Designing a minibinder against a DUF2577 domain-containing protein

The target is a DUF2577 domain-containing protein from Bacillota, and the sequence used may be just one domain of it. Its binding site combines largely hydrophobic helix and strand surfaces with charged residues in a helix and in loops.

Target sequence: MLEIIKQLALDAAEKGADFCVGTVTKAAPLTIRLEEGLELTEAFLVLTEDVLQAEETGSIQIEGGSWRAYRLKRSRALQAGEAVALLRADGGQQYLVLGRVRKEG

Starting binder, 78 residues: SRSERIQVASEFLDLIAALQSSLTPEESAKLRQGGRDLIAMIRAGGPGPPSPEQEAQLDELDRRAAALEAEDERRARQ

Computed backbone of the complex, before any changes:
């Protein structure tokens, strides 16, 4: 998976980093609809989450207790309705799913 | 929108950073150039000039791209 992600990222970068935003229509199986209306199924999608594992740290207070440090490794499962950033690669045969984006209201 | 494109560029730079230790210097340079090109395209795109907030966001992306280059140079020297 890492090598595939590297090669697709290199391909996208050499071709001018053609990017787009899509909306998740189904989480399982993952399906993303592009702004143009084209719907991409898993065969066209390469997730980068295996490379970009998020780790969150902070403090939390539970029911009036002391503040405790925590470390959380997040599941990055995309859910229906979320907007995501994509890079078009491999001549449009593959799209790298970069991560979530916040749409302006 | 430009705001969404800025977020895309941010995600791309995050990907480059995550891959950095696994990339050859040549591969890293190619990805970093792609990131700089994307930032420049977003800044030059429309409609109209970037807002002050967008300019600050784009400047931060430029700093992140420069930091990736500095890190590659550091790794090359050990």
């Amino acid at each position: 998976m890492l090598e595939i992600i590297k090669q697709l990222a290199l391909d996208a970068a050499e071709k001018g980093a053609d990017f787009c935003v899509g909306t998740v229509t189904k989480a399982a199986p993952l399906t993303i609809r592009l702004e143009e209306g084209l719907e991409l199924t898993e065969a066209f999608l390469v997730l980068t989450e295996d490379v970009l594992q998020a780790e969150e740290t902070g403090s939390i207070q539970i029911e009036g207790g002391s503040w405790r440090a925590y470390r959380l490794k997040r599941s990055r499962a995309l859910q229906a309705g979320e907007a995501v950033a994509l890079l078009r690669a491999d001549g449009g045969q593959q799209y790298l799913v970069l991560g979530r984006v916040r749409k302006e209201g | 929108s430009r705001s969404e494109r800025i977020q895309v560029a941010s995600e791309f730079l995050d990907l480059i950073a995550a891959l950095q230790s696994s990339l050859t210097p040549e591969e890293s340079a190619k990805l970093r150039q792609g990131g700089r090109d994307l930032i420049a395209m977003i800044r030059a795109g429309g409609p109209g000039p970037p807002s002050p907030e967008q300019e600050a966001q784009l400047d931060e992306l430029d700093r992140r791209a420069a930091a990736l280059e500095a890190e590659d140079e550091r790794r090359a020297r050990q």

None of these binders has been made or tested, so every structure and every effect on binding is a prediction.

In the starting design, the binder's first helix runs from target Val101, Arg102 and Glu104, across strand residues Phe19, Ala85, Leu87 and Leu98, to helical Val51, Leu52 and Lys6. Its second helix meets target Lys6, Ala9, Leu10, Glu14 and Phe19. Each mutant is built from and compared with the current lead, which at first is the starting design.

1. Is the L19I mutant a predicted gain, a loss, or neutral for binding? Neutral. Leu19, in the binder's first helix, rests against target Lys6 and Val51. Isoleucine keeps Val51 and trades Lys6 for Leu2, while binder Leu15 gains target Ile5 and binder Ala18 loses Val51. These exchanges appear to balance, and the current lead stays.

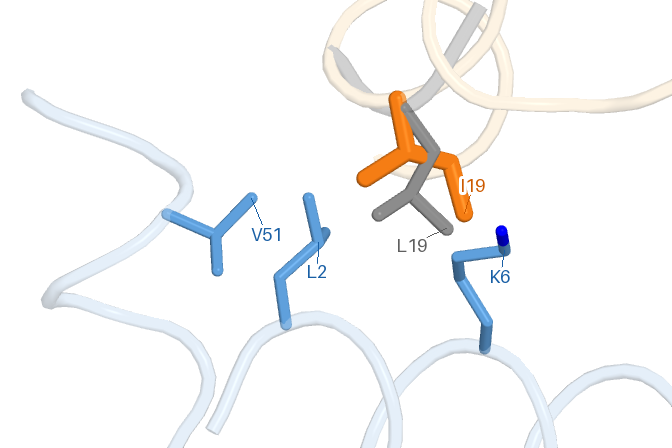
L19I beside target Leu2, Lys6 and Val51, with the old side chain in gray, the new one in orange and target residues in blue. Throughout, dashed lines are the polar contacts of just the one model drawn; the text goes by what most predictions agree on, which may be fewer bonds.

2. Would you expect the G34A mutant to bind more tightly or more loosely than the current lead? Far more tightly, by prediction. Gly34, in the binder's second helix, only grazes target Ala13 and Ala17, whereas alanine sits against Ala13. Binder Phe12 also gains target Phe19 as binder Arg5 loses it, among other shifts. The added methyl group probably fills a small gap and may steady the helix. G34A is carried forward.

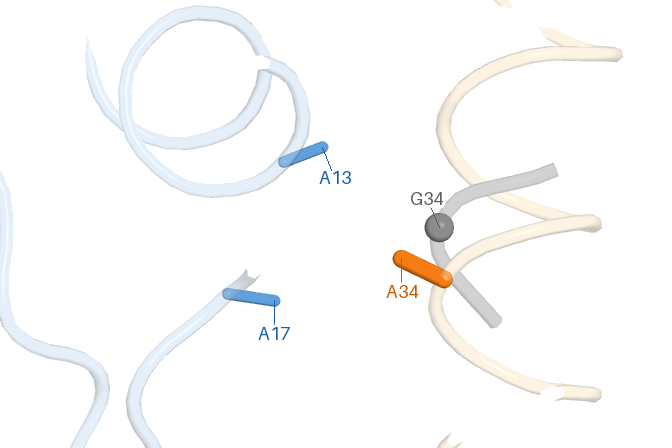
G34A with target Ala13 and Ala17.

3. With binder Ala34 in place, is predicted binding tighter or looser after L19I? Neither, really. Here both leucine and isoleucine touch target Leu2 and Lys6, so either aliphatic shape seems to serve. The salt bridge from binder Glu27 to target Lys6 disappears at no evident net cost. The mutation is not kept.

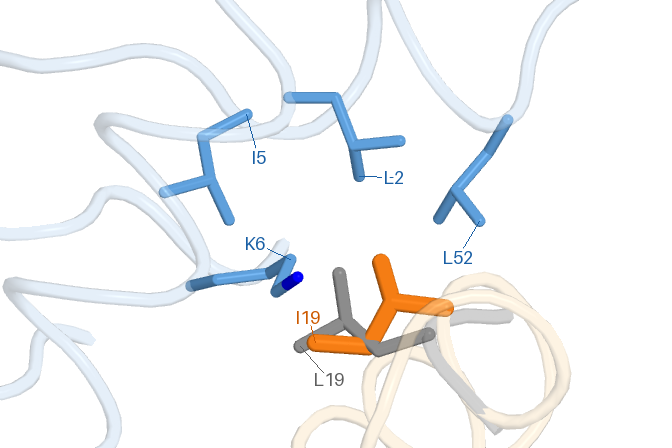
L19I among target Leu2, Ile5, Lys6 and Leu52.

4. Is the mutant with Q7K and V8Y predicted to bind worse? Yes, far worse. In the binder's first helix, Gln7 lies against target Val101 and Arg102 and hydrogen-bonds to the Arg102 backbone. Lysine scarcely reaches that arginine, whose like charge may repel it. Binder Tyr8 keeps valine's contacts with target Phe19 and Ala85 and adds Val21 and Val101, but neighboring binder residues lose target Gly99, Lys103 and Glu104. The lost hydrogen bond, the bulky ring or both could be responsible, and the pair is dropped.

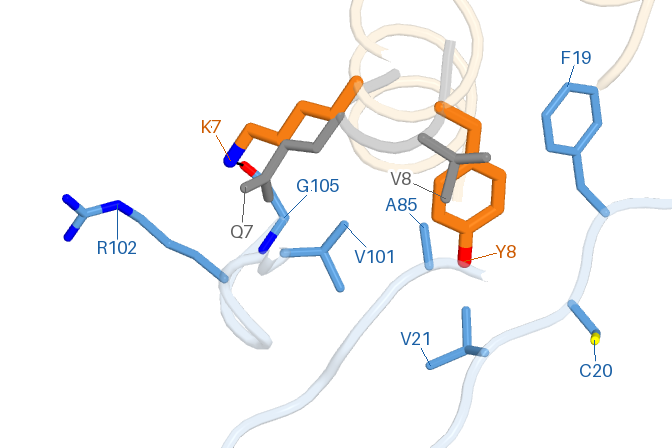
V8Y and Q7K with target Phe19, Val21, Ala85, Val101 and Arg102.

5. Does L38A count as a gain, a loss, or neutral for modelled binding? A loss. Leu38, in the binder's second helix, leans on target Phe19. Alanine still touches the ring but presumably covers less of it, and binder Leu19 also parts from target Lys6. The current lead keeps its leucine.

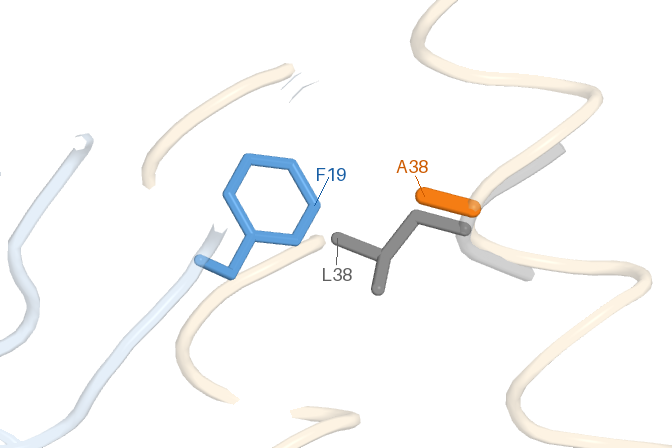
L38A next to target Phe19.

6. Can you tell whether R5M with L38F is predicted to bind more tightly or more loosely than the current lead? More tightly. Arg5, in the binder's first helix, has no stable partner, while methionine reaches target Val21. Binder Phe38 meets target Phe19 as leucine does, now with an aromatic ring. Both changes plausibly suit the hydrophobic strand, but their contributions cannot be separated. Both are carried forward.

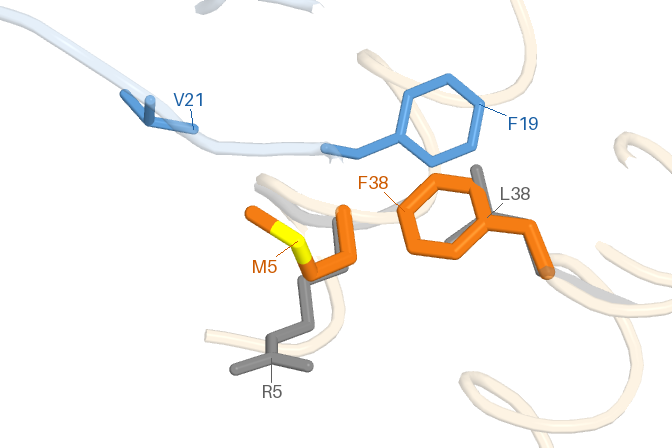
L38F and R5M with target Phe19 and Val21.

7. Tighter or looser predicted binding after F12W and K30T? Neither. Phe12, in the binder's first helix, contacts target Phe19 and Leu87, and tryptophan keeps both while adding Ala9. In the second helix, binder Lys30 only brushes target Leu10, Ala13 and Glu14, whereas threonine settles against Leu10. There seems to be room for a larger ring, but the pair brings no net benefit and is not kept.

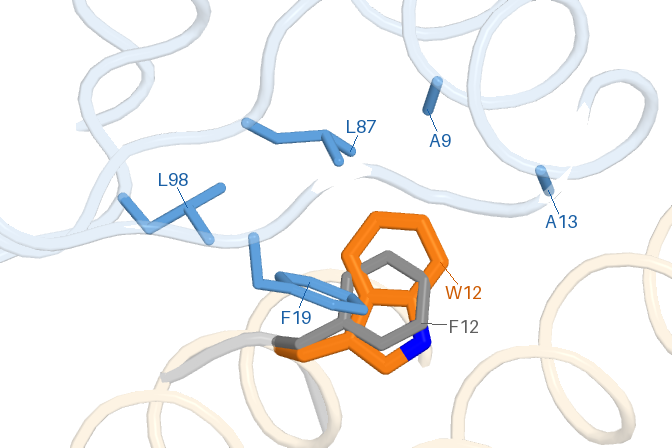
F12W among target Ala9, Ala13, Phe19, Leu87 and Leu98.

8. Is the mutant with E4Y and E27F expected to bind worse? Yes, much worse. In the current lead, binder Glu4 hydrogen-bonds to the backbone of target Glu104, and binder Glu27 forms a salt bridge with target Lys6 and touches Leu10. The mutant cannot be placed reliably on the target, so its contacts are unknown. Swapping two acids for bulky rings may disturb both ends of the interface, though neither mutation can be singled out. Both are discarded.

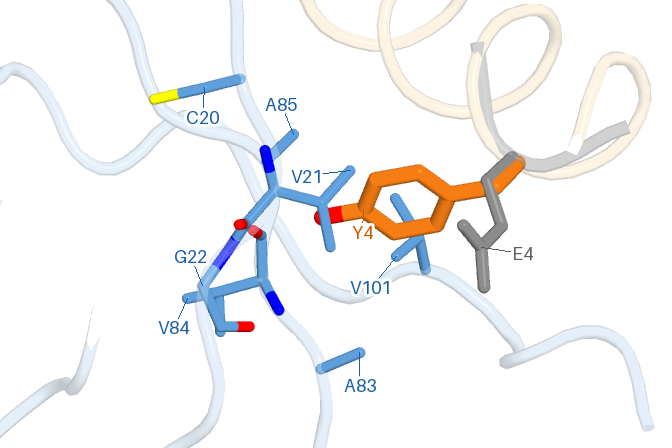
E4Y, with the mutant laid onto the earlier design's pose, near target Val21, Ala83, Ala85 and Val101.

9. How would you class R32V with M41K: a predicted gain, a loss, or neutral? A gain. Neither position in the binder's second helix holds a lasting target contact, before or after. Elsewhere, binder Ser3 gains a hydrogen bond to target Glu104, binder Glu11 reaches target Ala85, and binder Leu19 exchanges target Leu2 for Ile5, while binder Glu27 loses its salt bridge. These indirect shifts do not clearly explain the result. Both mutations join the current lead.

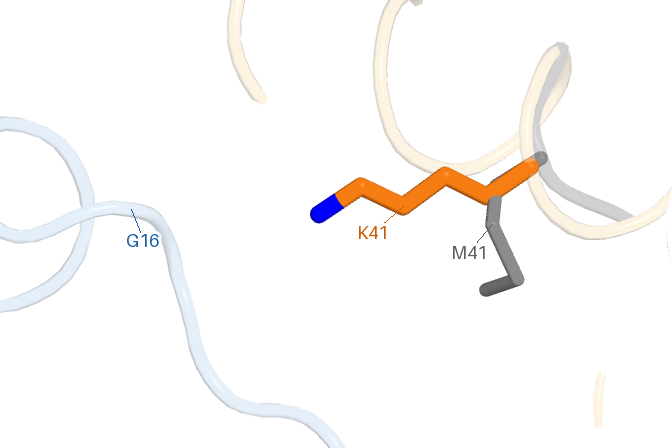
M41K near target Gly16.

10. Would you say the F38K mutant binds more tightly or more loosely than the current lead? Neither; it is predicted to bind about as well. Lysine preserves the contact with target Phe19, touches Ala17 and hydrogen-bonds to that alanine's backbone. Other binder residues gain contacts with these two but lose target Val21 and Leu52. Taken with L38A, this suggests that binder position 38 needs reach more than aromaticity. Phenylalanine stays.

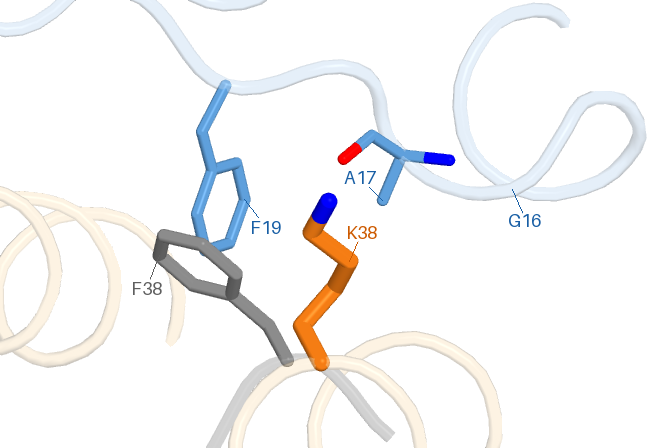
F38K with target Gly16, Ala17 and Phe19.

11. Is modelled binding tighter or looser after A18R? About the same. Alanine and arginine both touch target Leu52 from the binder's first helix. Arginine's hydrocarbon stem can probably supply that contact while its charge stays in solvent. The current lead is unchanged.

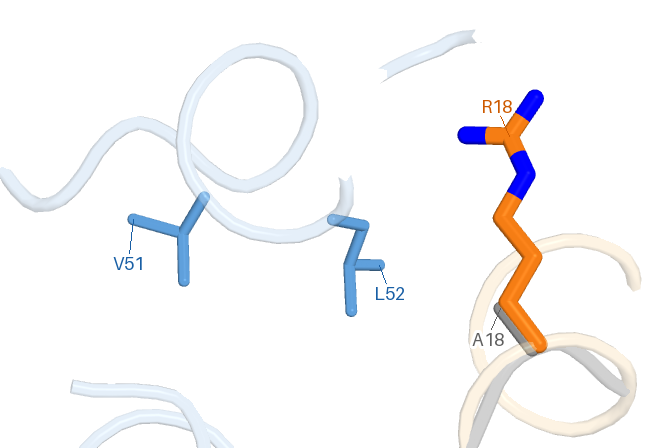
A18R beside target Val51 and Leu52.

12. Is the V8L mutant going to bind worse? Yes, by prediction. Binder Val8 sits on target Phe19 and Ala85. Leucine retains both and adds Cys20, while binder Phe12 gains target Leu98 and binder Glu11 loses Ala85. The longer side chain may crowd the helix where it crosses the strands, which would also fit the mutant containing V8Y. Valine is retained.

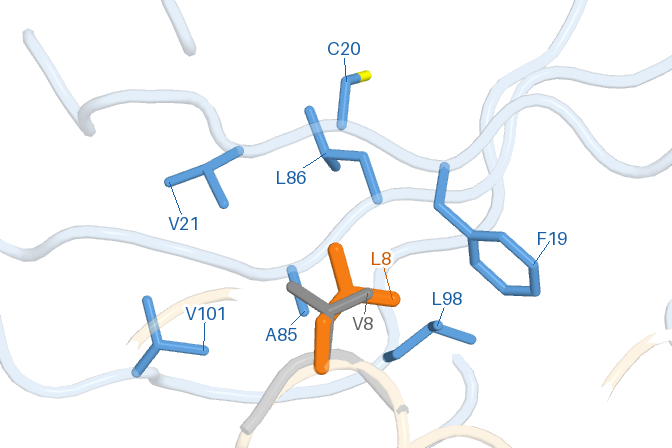
V8L among target Phe19, Cys20, Val21, Ala85 and Leu98.

13. Is S1F with F12L a gain, a loss, or neutral for computed binding? A large loss. Ser1, at the binder's tip, only skims target Glu104, and phenylalanine there finds no stable partner. Binder Phe12 contacts target Phe19 and Leu87, but leucine holds neither, and binder Met5, Glu11 and Ala18 lose contacts too. Removing the central ring seems the likelier cause, although the pairing leaves that unproven. Neither mutation is kept.

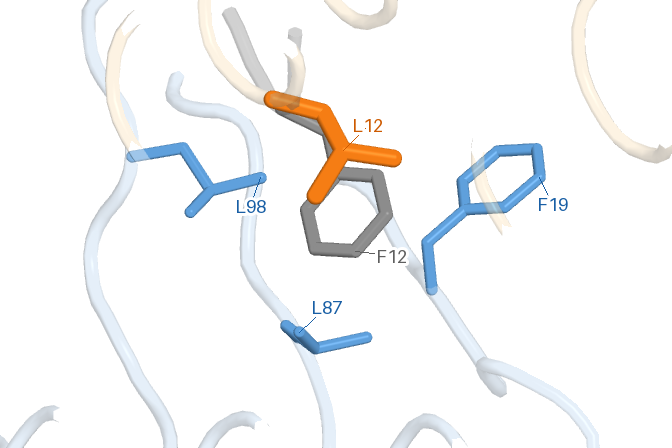
F12L with target Phe19, Leu87 and Leu98.

14. Should the mutant with Q7Y and K41N bind more tightly or more loosely than the current lead? More loosely, the prediction says. Binder Tyr7 still lies against target Val101 and Arg102 but lacks glutamine's hydrogen bond to the Arg102 backbone. Binder position 41 has no firm contact as either lysine or asparagine. The missing bond is a plausible cause, though an indirect effect of K41N remains possible. The pair is set aside.

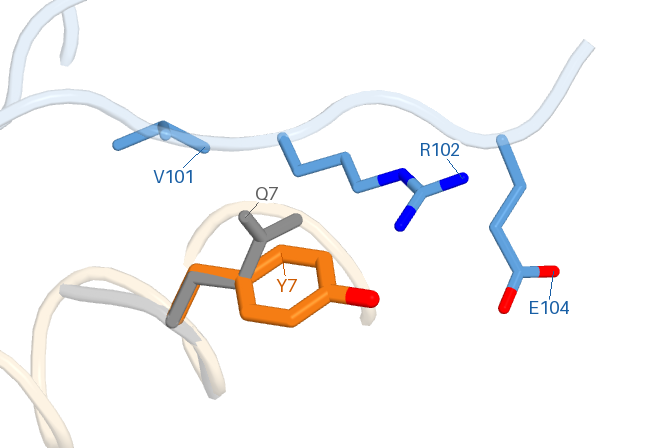
Q7Y beside target Val101, Arg102 and Glu104.

15. Tighter or looser predicted binding after L15T and L23V? Looser. Leu15, in the binder's first helix, contacts target Thr48 and Leu52, and threonine exchanges Thr48 for Leu98. In the binder's loop, Val23 touches target Lys6 as leucine does, but binder Ser22 stops packing against that lysine. Both replacements are shorter and beta-branched, and threonine is polar, so either may bury less hydrophobic surface. Both leucines stay.

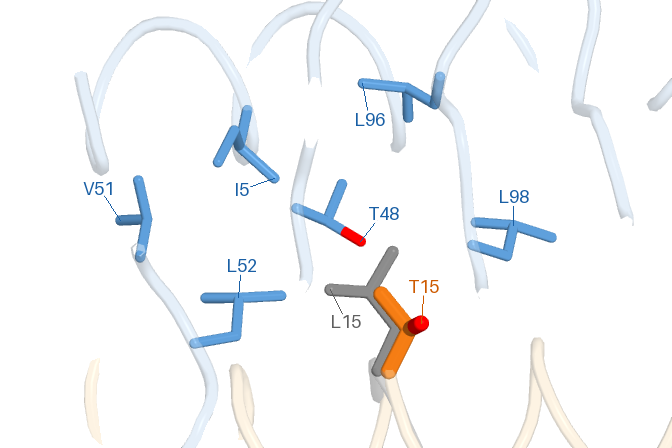
L15T among target Ile5, Thr48, Val51, Leu52 and Leu98.

16. Is the E4M mutant predicted to bind worse? No, about equally. Glu4, in the binder's first helix, touches target Lys103 and lies near the like charge of target Glu35. Methionine removes that pairing, keeps Lys103 and adds Val21. However, binder Ser3 loses its hydrogen bond to target Glu104 and binder Ala18 leaves target Leu52, perhaps cancelling any benefit. The mutation is not adopted.

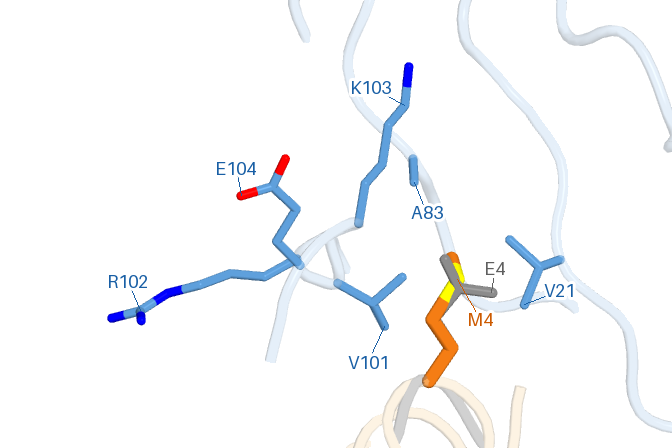
E4M with target Val21, Lys103 and Glu104.

17. Gain, loss, or neutral: what is predicted for E4M together with S22D? Neutral. Binder Met4 again contacts target Val21 and Lys103. At the end of the first helix, binder Asp22 rests on target Leu2 where serine rests on Lys6. The backbone hydrogen bond to Lys6 survives, which may explain the tolerance, since it needs no particular binder side chain. The current lead stands.

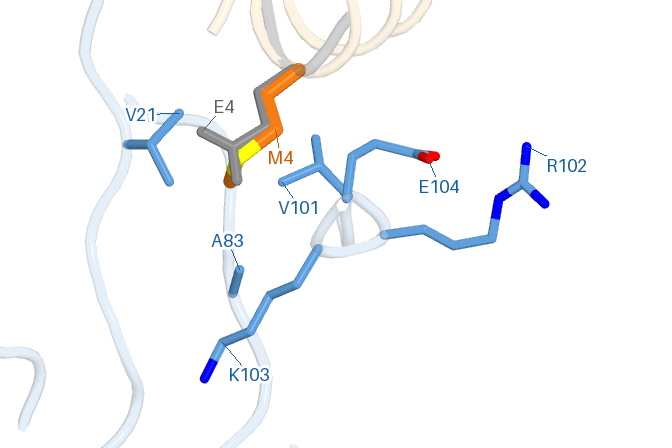
E4M near target Val21, Ala83, Val101 and Lys103.

18. Do you expect the L23I mutant to bind more tightly or more loosely than the current lead? More loosely, as modelled. Isoleucine in the binder's loop still touches target Lys6, but binder Ser22 loses its packing there and binder Leu19 loses target Ile5. As in the mutant containing L23V, branching close to the backbone may shift the adjoining helix end. The mutation is dropped.

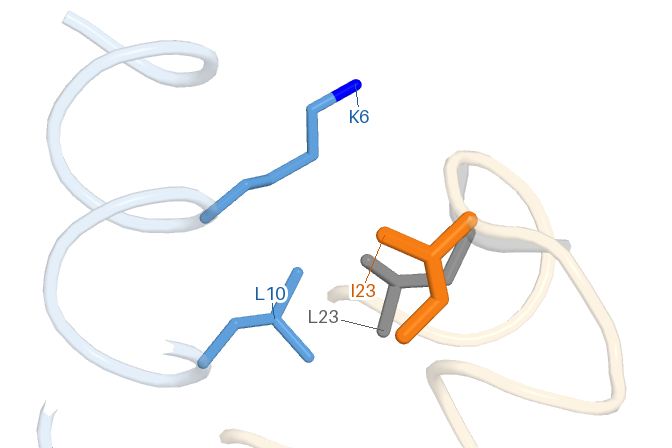
L23I with target Lys6 and Leu10.

The best design overall is mutant 9, which carries R5M, R32V, G34A, L38F and M41K. It is predicted to bind far better than the starting design, and its interface is modelled with confidence.

Final sequence: SRSEMIQVASEFLDLIAALQSSLTPEESAKLVQAGRDFIAKIRAGGPGPPSPEQEAQLDELDRRAAALEAEDERRARQ

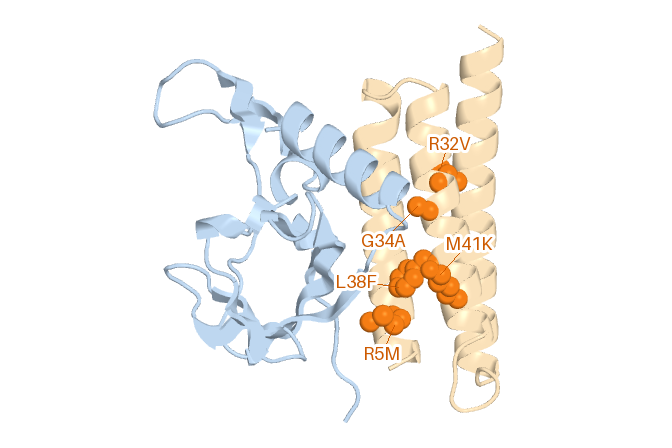
The whole final complex, with the target in pale blue, the binder in pale orange and side chains that differ from the start as orange spheres.

Against this target, the predictions favor closely fitted hydrophobic side chains. The clearest case is alanine over glycine at binder position 34, facing target Ala13. Around target Phe19, they favor a compact valine at binder position 8, probably an aromatic ring at 12, and something longer than alanine at 38. Binder Met5, on target Val21, is favored together with binder Phe38, and binder Val32 and Lys41 are favored as a pair without lasting contacts of their own. Binder Gln7 appears to suit the target Arg102 backbone, and leucines at binder positions 15 and 23 the surfaces at target Leu52 and Lys6, although the evidence at 7 and 15 comes from double mutants.

Binder positions 18, 19 and 22 tolerate the replacements tried, and position 4 accepts methionine. The predictions argue against enlarging the binder's Val8, shrinking its Phe12, giving up its Gln7 hydrogen bond, placing a beta-branched residue at 23, or making both 4 and 27 aromatic.